# Nanobody mutants against a Xanthomonas DUF4431 protein

The target is a DUF4431 domain-containing protein from Xanthomonas.

Target sequence: MKTVQRLLLMLCCVVAAPTGAQSYHYGAPEVTLEGTLISATGLTPDGAKVTYPALQLAAPLTVEATEGSEEFEPSATGITLVQLSLDATSMRAFKQLKGHQARVAGTLFHSDNGHHYTEVLLSVTRVSARN

Starting nanobody, numbered sequentially: QVQLVESGGGLVQAGGSLRLSCAASGSISNIYRMGWYRQAPGKERELVAAITSSGTAKYADSVKGRFTISRDNAKNTVYLQMNSLKPEDTAVYYCNFRSESITGGIFNAQNYWGKGTPVTVSS

Predicted complex (target, then binder):
């Protein structure tokens, strides 16, 4: 018990986890991501160029599939760009903050059609300035 | 503000059946996917079933052969028929709609969630 207690105390030493060490999950309750709001360029299935609202992440994202659901939403690693799903309120915030650092809250999902231009998307509930 | 409302949950004995329904409180255009997720106590939310606008359905391995998803596009309503229920199916069940729109020349995907309906399967 003495050795376990010393190990637990050393493990309980508060050390901030490095940015990018956190795992996320699809469909989980709300997450908050940080990065720069941009209009990114993609291609439609017929090859036409489009723009879409995106968050260029401050740190790479890893999203874990739930066991048994990999067919729908496979795990994704090394994600640096996330297409944003916006409503009218969040679209206004996006337009006001485009080009700036932001914190964006919402739920994660995996691409599932040709109008999803990044592997991982965020269904946005809030956008706020980073500074 | 569109809200999704689930119904049809409750208490059932193992081997029994339940039918869940979920409908939108308002108008949603271009719903390309409807789905059901569940979250058991102490577990993460997991995808159970999803169905496209054309009627193609997919299922988590744990429910294949027992659960059937269907949708009524005219009513913007999704259903989950749950047969041969097991205690491990006990969870809060959430419906999810995914839609698409183009606003001001910008393509958007939108993701709607319900409040959840509890399902308890007793042994």
């Amino acid at each position: 018990m003495k050795t376990v207690q010393r190990l637990l105390l050393m493990l309980c030493c508060v050390v901030a986890a490095p940015t990018g060490a956190q795992s996320y999950h699809y469909g989980a309750p709300e997450v908050t991501l940080e990065g720069t709001l941009i209009s990114a360029t993609g291609l439609t299935p017929d090859g036409a160029k489009v723009t879409y609202p995106a968050l260029q992440l401050a740190a790479p994202l890893t999203v874990e599939a739930t066991e048994g659901s990999e067919e729908f939403e496979p795990s994704a690693t090394g994600i640096t760009l996330v297409q944003l799903s916006l409503d009218a309120t969040s679209m206004r915030a996006f337009k006001q903050l485009k080009g700036h650092q932001a914190r964006v809250a919402g739920t994660l999902f995996h691409s599932d059609n040709g109008h999803h231009y990044t592997e991982v998307l965020l269904s946005v509930t809030r956008v706020s300035a980073r500074n | 503000q569109v809200q999704l409302v689930e119904s049809g949950g409750g208490l059932v004995q193992a081997g029994g059946s339940l039918r869940l329904s979920c409908a939108a409180s308002g108008s949603i255009s271009n719903i390309y996917r409807m789905g059901w997720y569940r979250q058991a106590p102490g577990k993460e939310r997991e995808l159970v079933a999803a169905i496209t606008s054309s009627g193609t359905a997919k299922y988590a391995d744990s429910v294949k052969g027992r659960f059937t998803i269907s949708r009524d596009n005219a009513k913007n309503t999704v259903y989950l028929q749950m047969n041969s229920l097991k205690p491990e199916d006990t969870a809060v069940y959430y419906c999810n709609f995914r839609s698409e729109s183009i606003t001001g020349g910008i393509f958007n995907a939108q993701n709607y969630w319900g409040k959840g309906t509890p399902v308890t399967v007793s042994s």

All structures and changes in binding described here come from computation, not measurement.

Mutant 1. Glu100Arg/Gly105Met alters CDR3 of the starting design, the first reference, which has no reliable pose from which to read contacts. The pair is computed to be unfavorable and is dropped. The pose remains uncertain, so the structure offers no explanation.

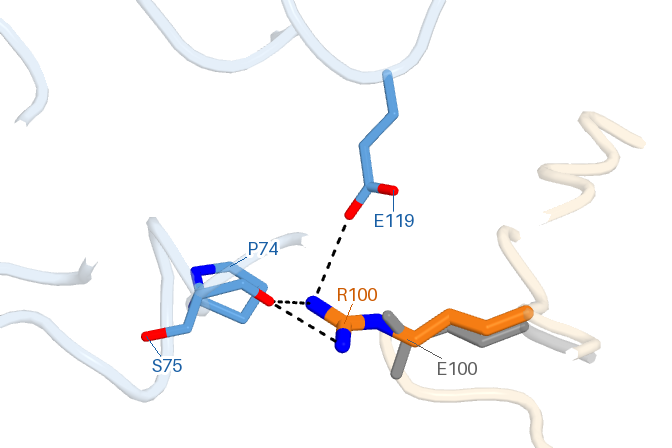
Glu100Arg near target Pro74, Ser75 and Glu119, with the old binder laid onto the new pose (old side chain gray, new orange, target residues blue). Here and below, any dashes link polar atoms that lie close in one sampled model; a bond that most other predictions lack is treated as absent in the text.

Mutant 2. Glu100Arg alone reverses the charge at a position with no established partners. This too is computed to be unfavorable, again without a dependable pose. Arginine is therefore a liability even without Met105, and glutamate stays.

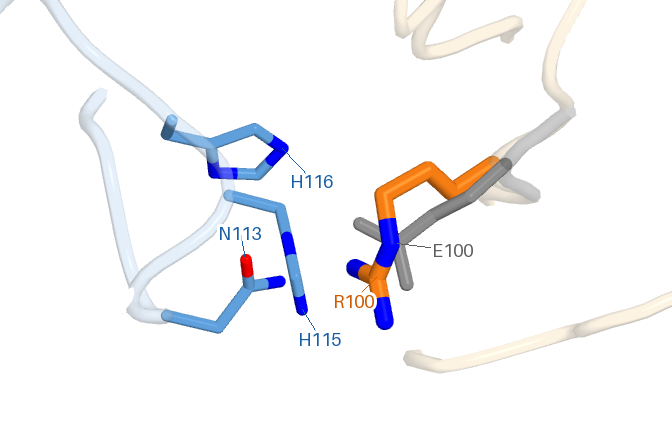
Glu100Arg with target Asn113, His115 and His116.

Mutant 3. Phe107Tyr/Asn108Arg changes adjacent CDR3 residues whose contacts are likewise undefined. The computed effect is favorable, and the mutant becomes the reference. A credible pose emerges: Tyr107 lies against target His115 and His116 and hydrogen-bonds to the latter, while Arg108 rests on target Asp87 and hydrogen-bonds to the backbone of Leu86. Either residue could be anchoring the loop.

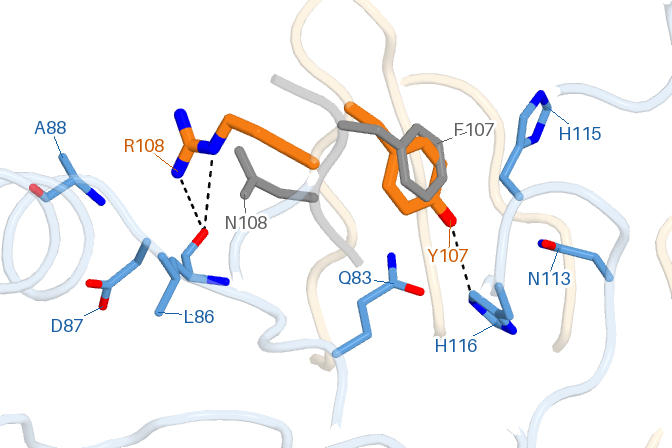
Phe107Tyr/Asn108Arg with target Leu86, Asp87, His115 and His116.

Mutant 4. Arg98Leu replaces a CDR3 residue that forms salt bridges with target Glu73 and Asp112 and leans on target Phe109. The substitution is computed to be unfavorable and is discarded. The binder's placement becomes uncertain, perhaps because leucine offers neither the charge nor the reach and flat surface of arginine.

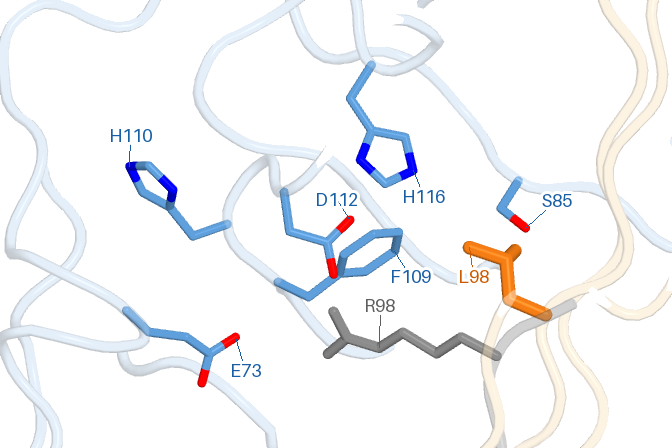
Arg98Leu with target Glu73, Phe109 and Asp112.

Mutant 5. In Tyr59Phe/Glu100Ser, the CDR2 tyrosine only grazes target Phe72, whereas the glutamate hydrogen-bonds to target Asn113 and His115. Together the mutations are computed to be strongly unfavorable, and the reference stands. No trustworthy pose remains. Serine may be too short to preserve the hydrogen bonds, although Tyr59Phe could share the blame.

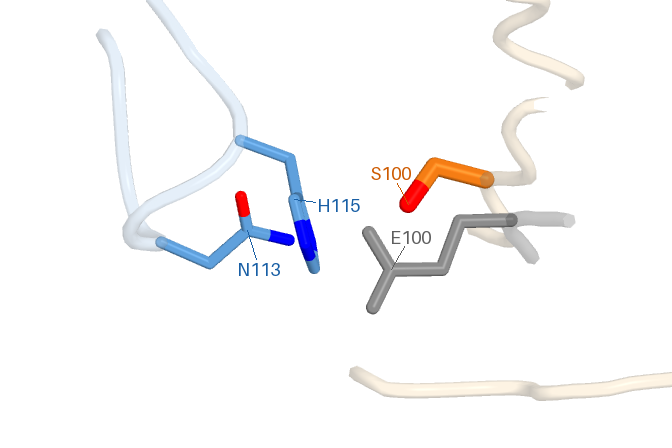
Glu100Ser, laid onto the earlier pose, with target Asn113 and His115.

Mutant 6. Asn111Phe changes a CDR3 residue in marginal contact with target Phe109 and Ser123. It is computed to be strongly favorable and gives the new reference. The ring settles against target Thr107, Phe109 and Ser123, probably burying a strand surface that the small, polar asparagine leaves exposed. Elsewhere, binder Glu100 gains a hydrogen bond to target His116 but approaches the like charge of Asp112, and binder Arg33 loses its salt bridge to that aspartate.

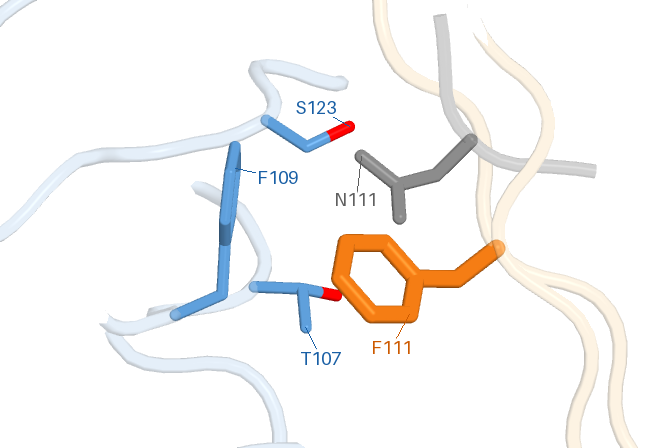
Asn111Phe with target Thr107, Phe109 and Ser123.

Mutant 7. Tyr107Phe removes the hydroxyl from a residue that touches target Ser85, His115 and His116 and hydrogen-bonds to His116. The mutation is computed to be about neutral, so the reference keeps tyrosine. Phenylalanine retains the packing and adds target Leu121, suggesting that the ring matters more than the hydrogen bond.

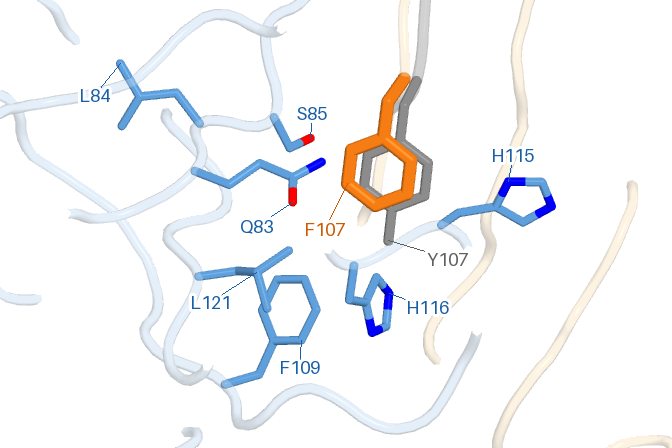
Tyr107Phe with target Ser85, His115, His116 and Leu121.

Mutant 8. Tyr59His/Glu100Gln/Tyr107Asn combines changes in CDR2 and CDR3. In the reference, Tyr59 brushes target Glu71 and Phe72, Glu100 hydrogen-bonds to target Asn113 and His116, and Tyr107 sits against target Ser85, His115 and His116. Computed to be strongly unfavorable, the combination is set aside. The pose is no longer well defined. Losing the ring at 107 is a plausible cause, but no mutation is isolated.

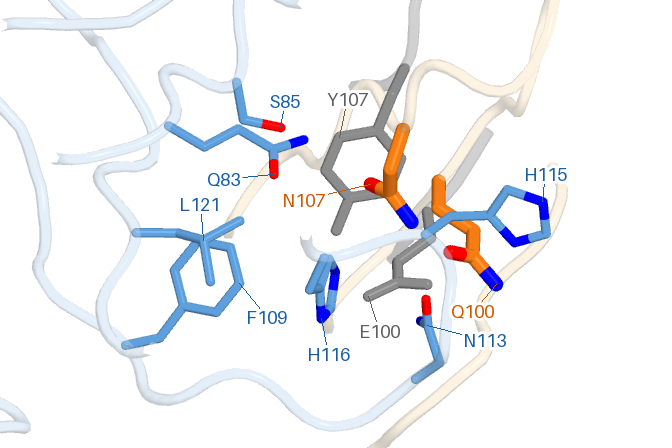
Tyr107Asn and Glu100Gln with target Ser85, Asn113, His115 and His116.

Mutant 9. Lys58Asn/Tyr59Gly/Arg98Phe involves separate parts of the interface. Lys58 in CDR2 lies along target Glu71 and Phe72 and hydrogen-bonds to the Glu71 backbone, Tyr59 skims the same residues, and Arg98 meets target Phe109 and Asp112. The outcome is computed to be strongly unfavorable, and none of these mutations is kept. The binder cannot be placed reliably, possibly because the shorter CDR2 side chains release the target loop just as the salt bridge to Asp112 disappears.

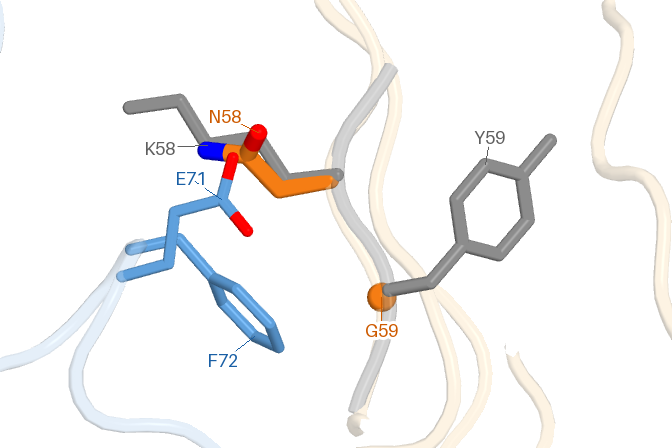
Lys58Asn/Tyr59Gly, laid onto the earlier pose, with target Glu71 and Phe72.

Mutant 10. Arg98Trp/Tyr107Phe/Gln110Asp lies wholly in CDR3. Arg98 contacts target Phe109 and pairs with Asp112, Tyr107 engages target Ser85, His115 and His116, and Gln110 scarcely reaches target Ser123. This set is computed to be favorable, and all of it passes into the new reference. Trp98 spans target Phe109, Asp112 and His116, while binder Tyr32 now hydrogen-bonds to Asp112. Phe107 touches target Ser85, His116 and Leu121 and makes a backbone-to-backbone hydrogen bond with Leu86. Asp110 has no lasting partner. The broad indole may more than replace the salt bridge, but the gain belongs to the set as a whole.

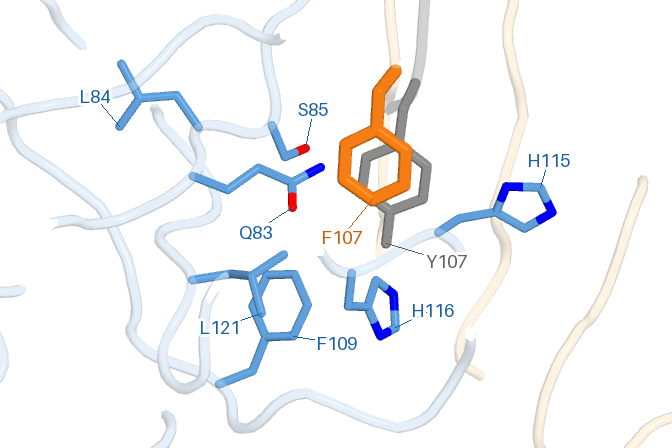
Tyr107Phe with target Ser85, Phe109, His116 and Leu121.

Mutant 11. Ile106Gln/Phe107Tyr changes the CDR3 isoleucine nestled against target Leu86 and Met91, along with the phenylalanine beside target Ser85, His116 and Leu121. The computed result is strongly unfavorable, leaving the reference in place. Gln106 keeps only Met91. Tyr107 returns to the target histidines, giving up Ser85, Leu121 and the backbone bond to Leu86. Since tyrosine and phenylalanine were comparable in mutant 7, the polar glutamine is the likelier cause.

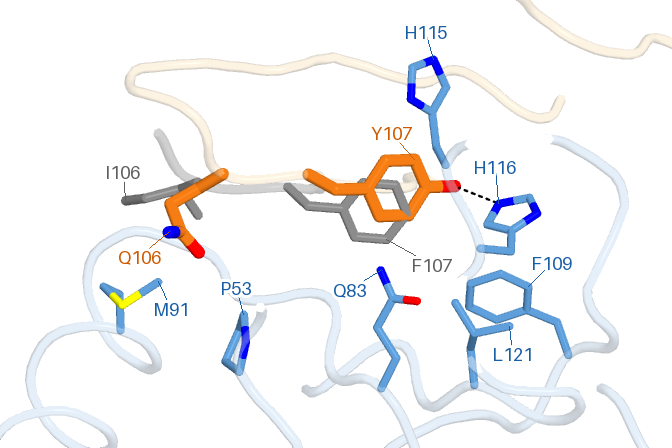
Ile106Gln/Phe107Tyr with target Met91, His115, His116 and Leu121.

Mutant 12. Thr56Ser/Ile106Gln pairs a change at a CDR2 residue lacking stable target contacts with replacement of the isoleucine next to target Leu86 and Met91. It is computed to be unfavorable and is not retained. Ser56 also finds no partner. Gln106 again loses Leu86, and binder Phe107 loses its backbone bond to that residue, suggesting that isoleucine helps seat this stretch of CDR3.

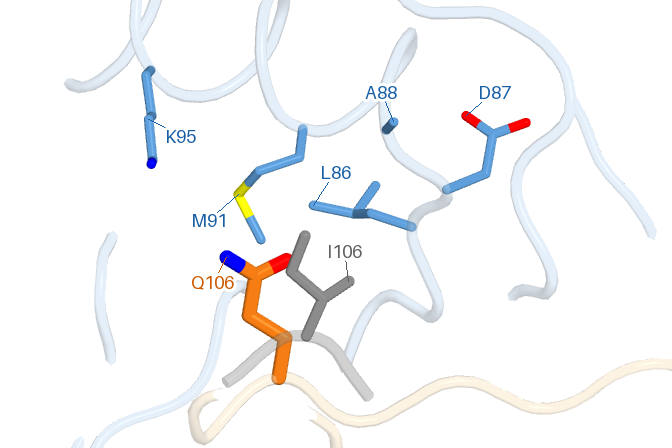
Ile106Gln with target Leu86, Ala88 and Met91.

Mutant 13. Ile106Gln alone isolates the residue touching target Leu86 and the helical Met91. The change is computed to be strongly unfavorable, so isoleucine stays. Glutamine hardly reaches Met91, and hydrogen bonds from binder Phe107 and Lys58 to the target backbone are lost. An amide probably suits this nonpolar patch poorly. Why adding Thr56Ser softens the penalty is not clear from the contacts.

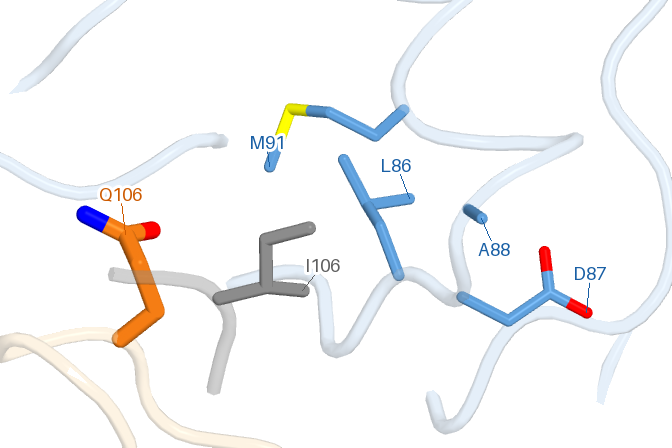
Ile106Gln with target Leu86, Asp87 and Met91.

Mutant 14. Trp98Tyr exchanges the aromatic residue covering target Phe109, Asp112 and His116 for another. The swap is computed to be strongly unfavorable, and tryptophan remains. Tyrosine keeps Phe109 and His116 and even hydrogen-bonds to the histidine, but both it and binder Tyr32 lose touch with target Asp112. The smaller ring apparently cannot span the site, and the new hydrogen bond does not compensate.

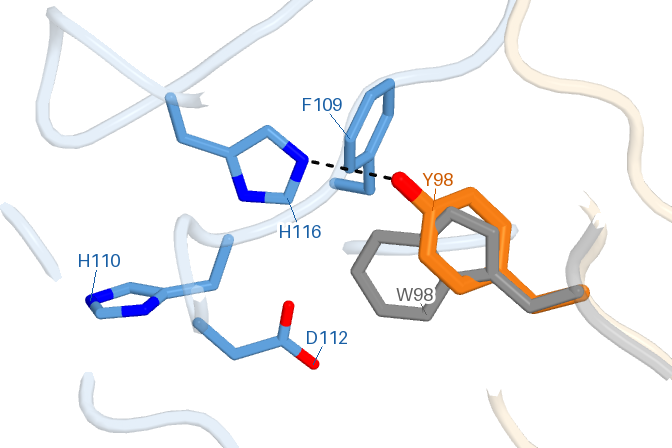
Trp98Tyr with target Phe109, Asp112 and His116.

Mutant 15. Phe107Glu/Arg108Phe/Ala109Asn rewrites a continuous CDR3 segment. Phe107 contacts target Ser85, Leu86, His116 and Leu121, and Arg108 rests on target Asp87. Binder Ala109 touches target Phe109 and uses its backbone to hydrogen-bond to target Ser85 and Ser123. The mutant is computed to be strongly unfavorable and is dropped. No convincing pose survives. A charge replacing the ring, loss of arginine beside an aspartate and crowding at the alanine site could each contribute.

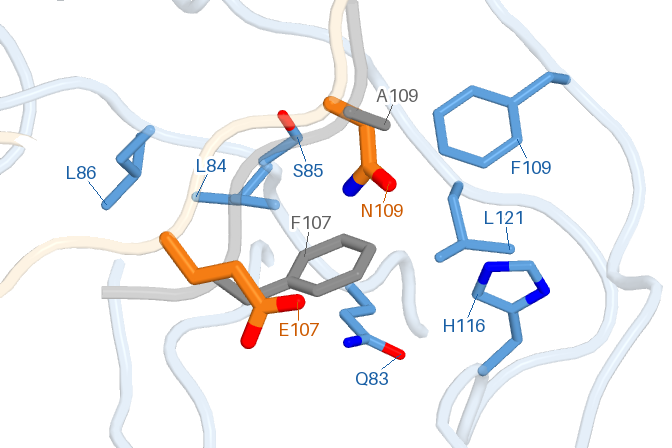
Phe107Glu and Ala109Asn, laid onto the earlier pose, with target Ser85, Leu86, Phe109 and Leu121.

The best design overall is mutant 10, whose predicted binding is far more favorable than that of the starting nanobody. It carries Arg98Trp/Asn108Arg/Gln110Asp/Asn111Phe, with position 107 back at its original phenylalanine.

Final sequence: QVQLVESGGGLVQAGGSLRLSCAASGSISNIYRMGWYRQAPGKERELVAAITSSGTAKYADSVKGRFTISRDNAKNTVYLQMNSLKPEDTAVYYCNFWSESITGGIFRADFYWGKGTPVTVSS

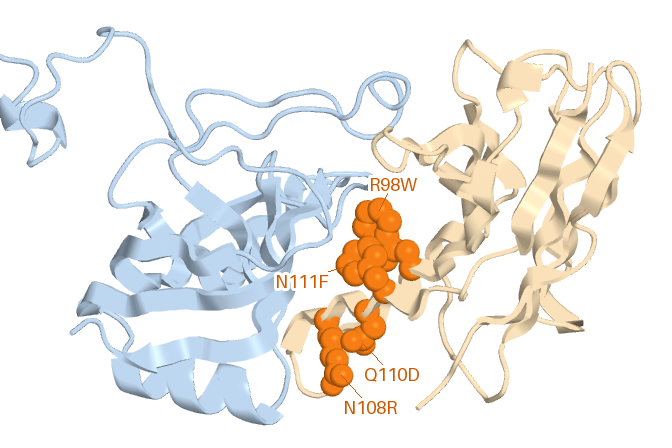
The final complex, with the target pale blue, the binder pale orange and side chains that differ from the start as orange spheres.

The predictions favor a binder whose CDR3 covers target Phe109 and its surroundings with nonpolar side chains. Single mutations support phenylalanine at binder position 111 against target Phe109 and Ser123, tryptophan at 98 reaching across to target Asp112 and His116, and isoleucine at 106 against target Leu86 and Met91. Position 107 accepts phenylalanine or tyrosine.

Other features of the modelled interface are less directly tested. Binder Glu100 hydrogen-bonds to target Asn113 and His116, Arg108 lies beside target Asp87, and the small Ala109 brings its backbone to target Ser85 and Ser123. Binder Tyr32 and Arg33 supply polar partners for target Asp112, while binder Leu47, Ala50 and Lys58 surround target Phe72.

The predictions disfavor glutamine at 106, leucine or tyrosine at 98 and, in the starting design, arginine at 100. Nonaromatic residues at 107 and shortened side chains at 58 and 59 also fare poorly, though only in combination with other mutations.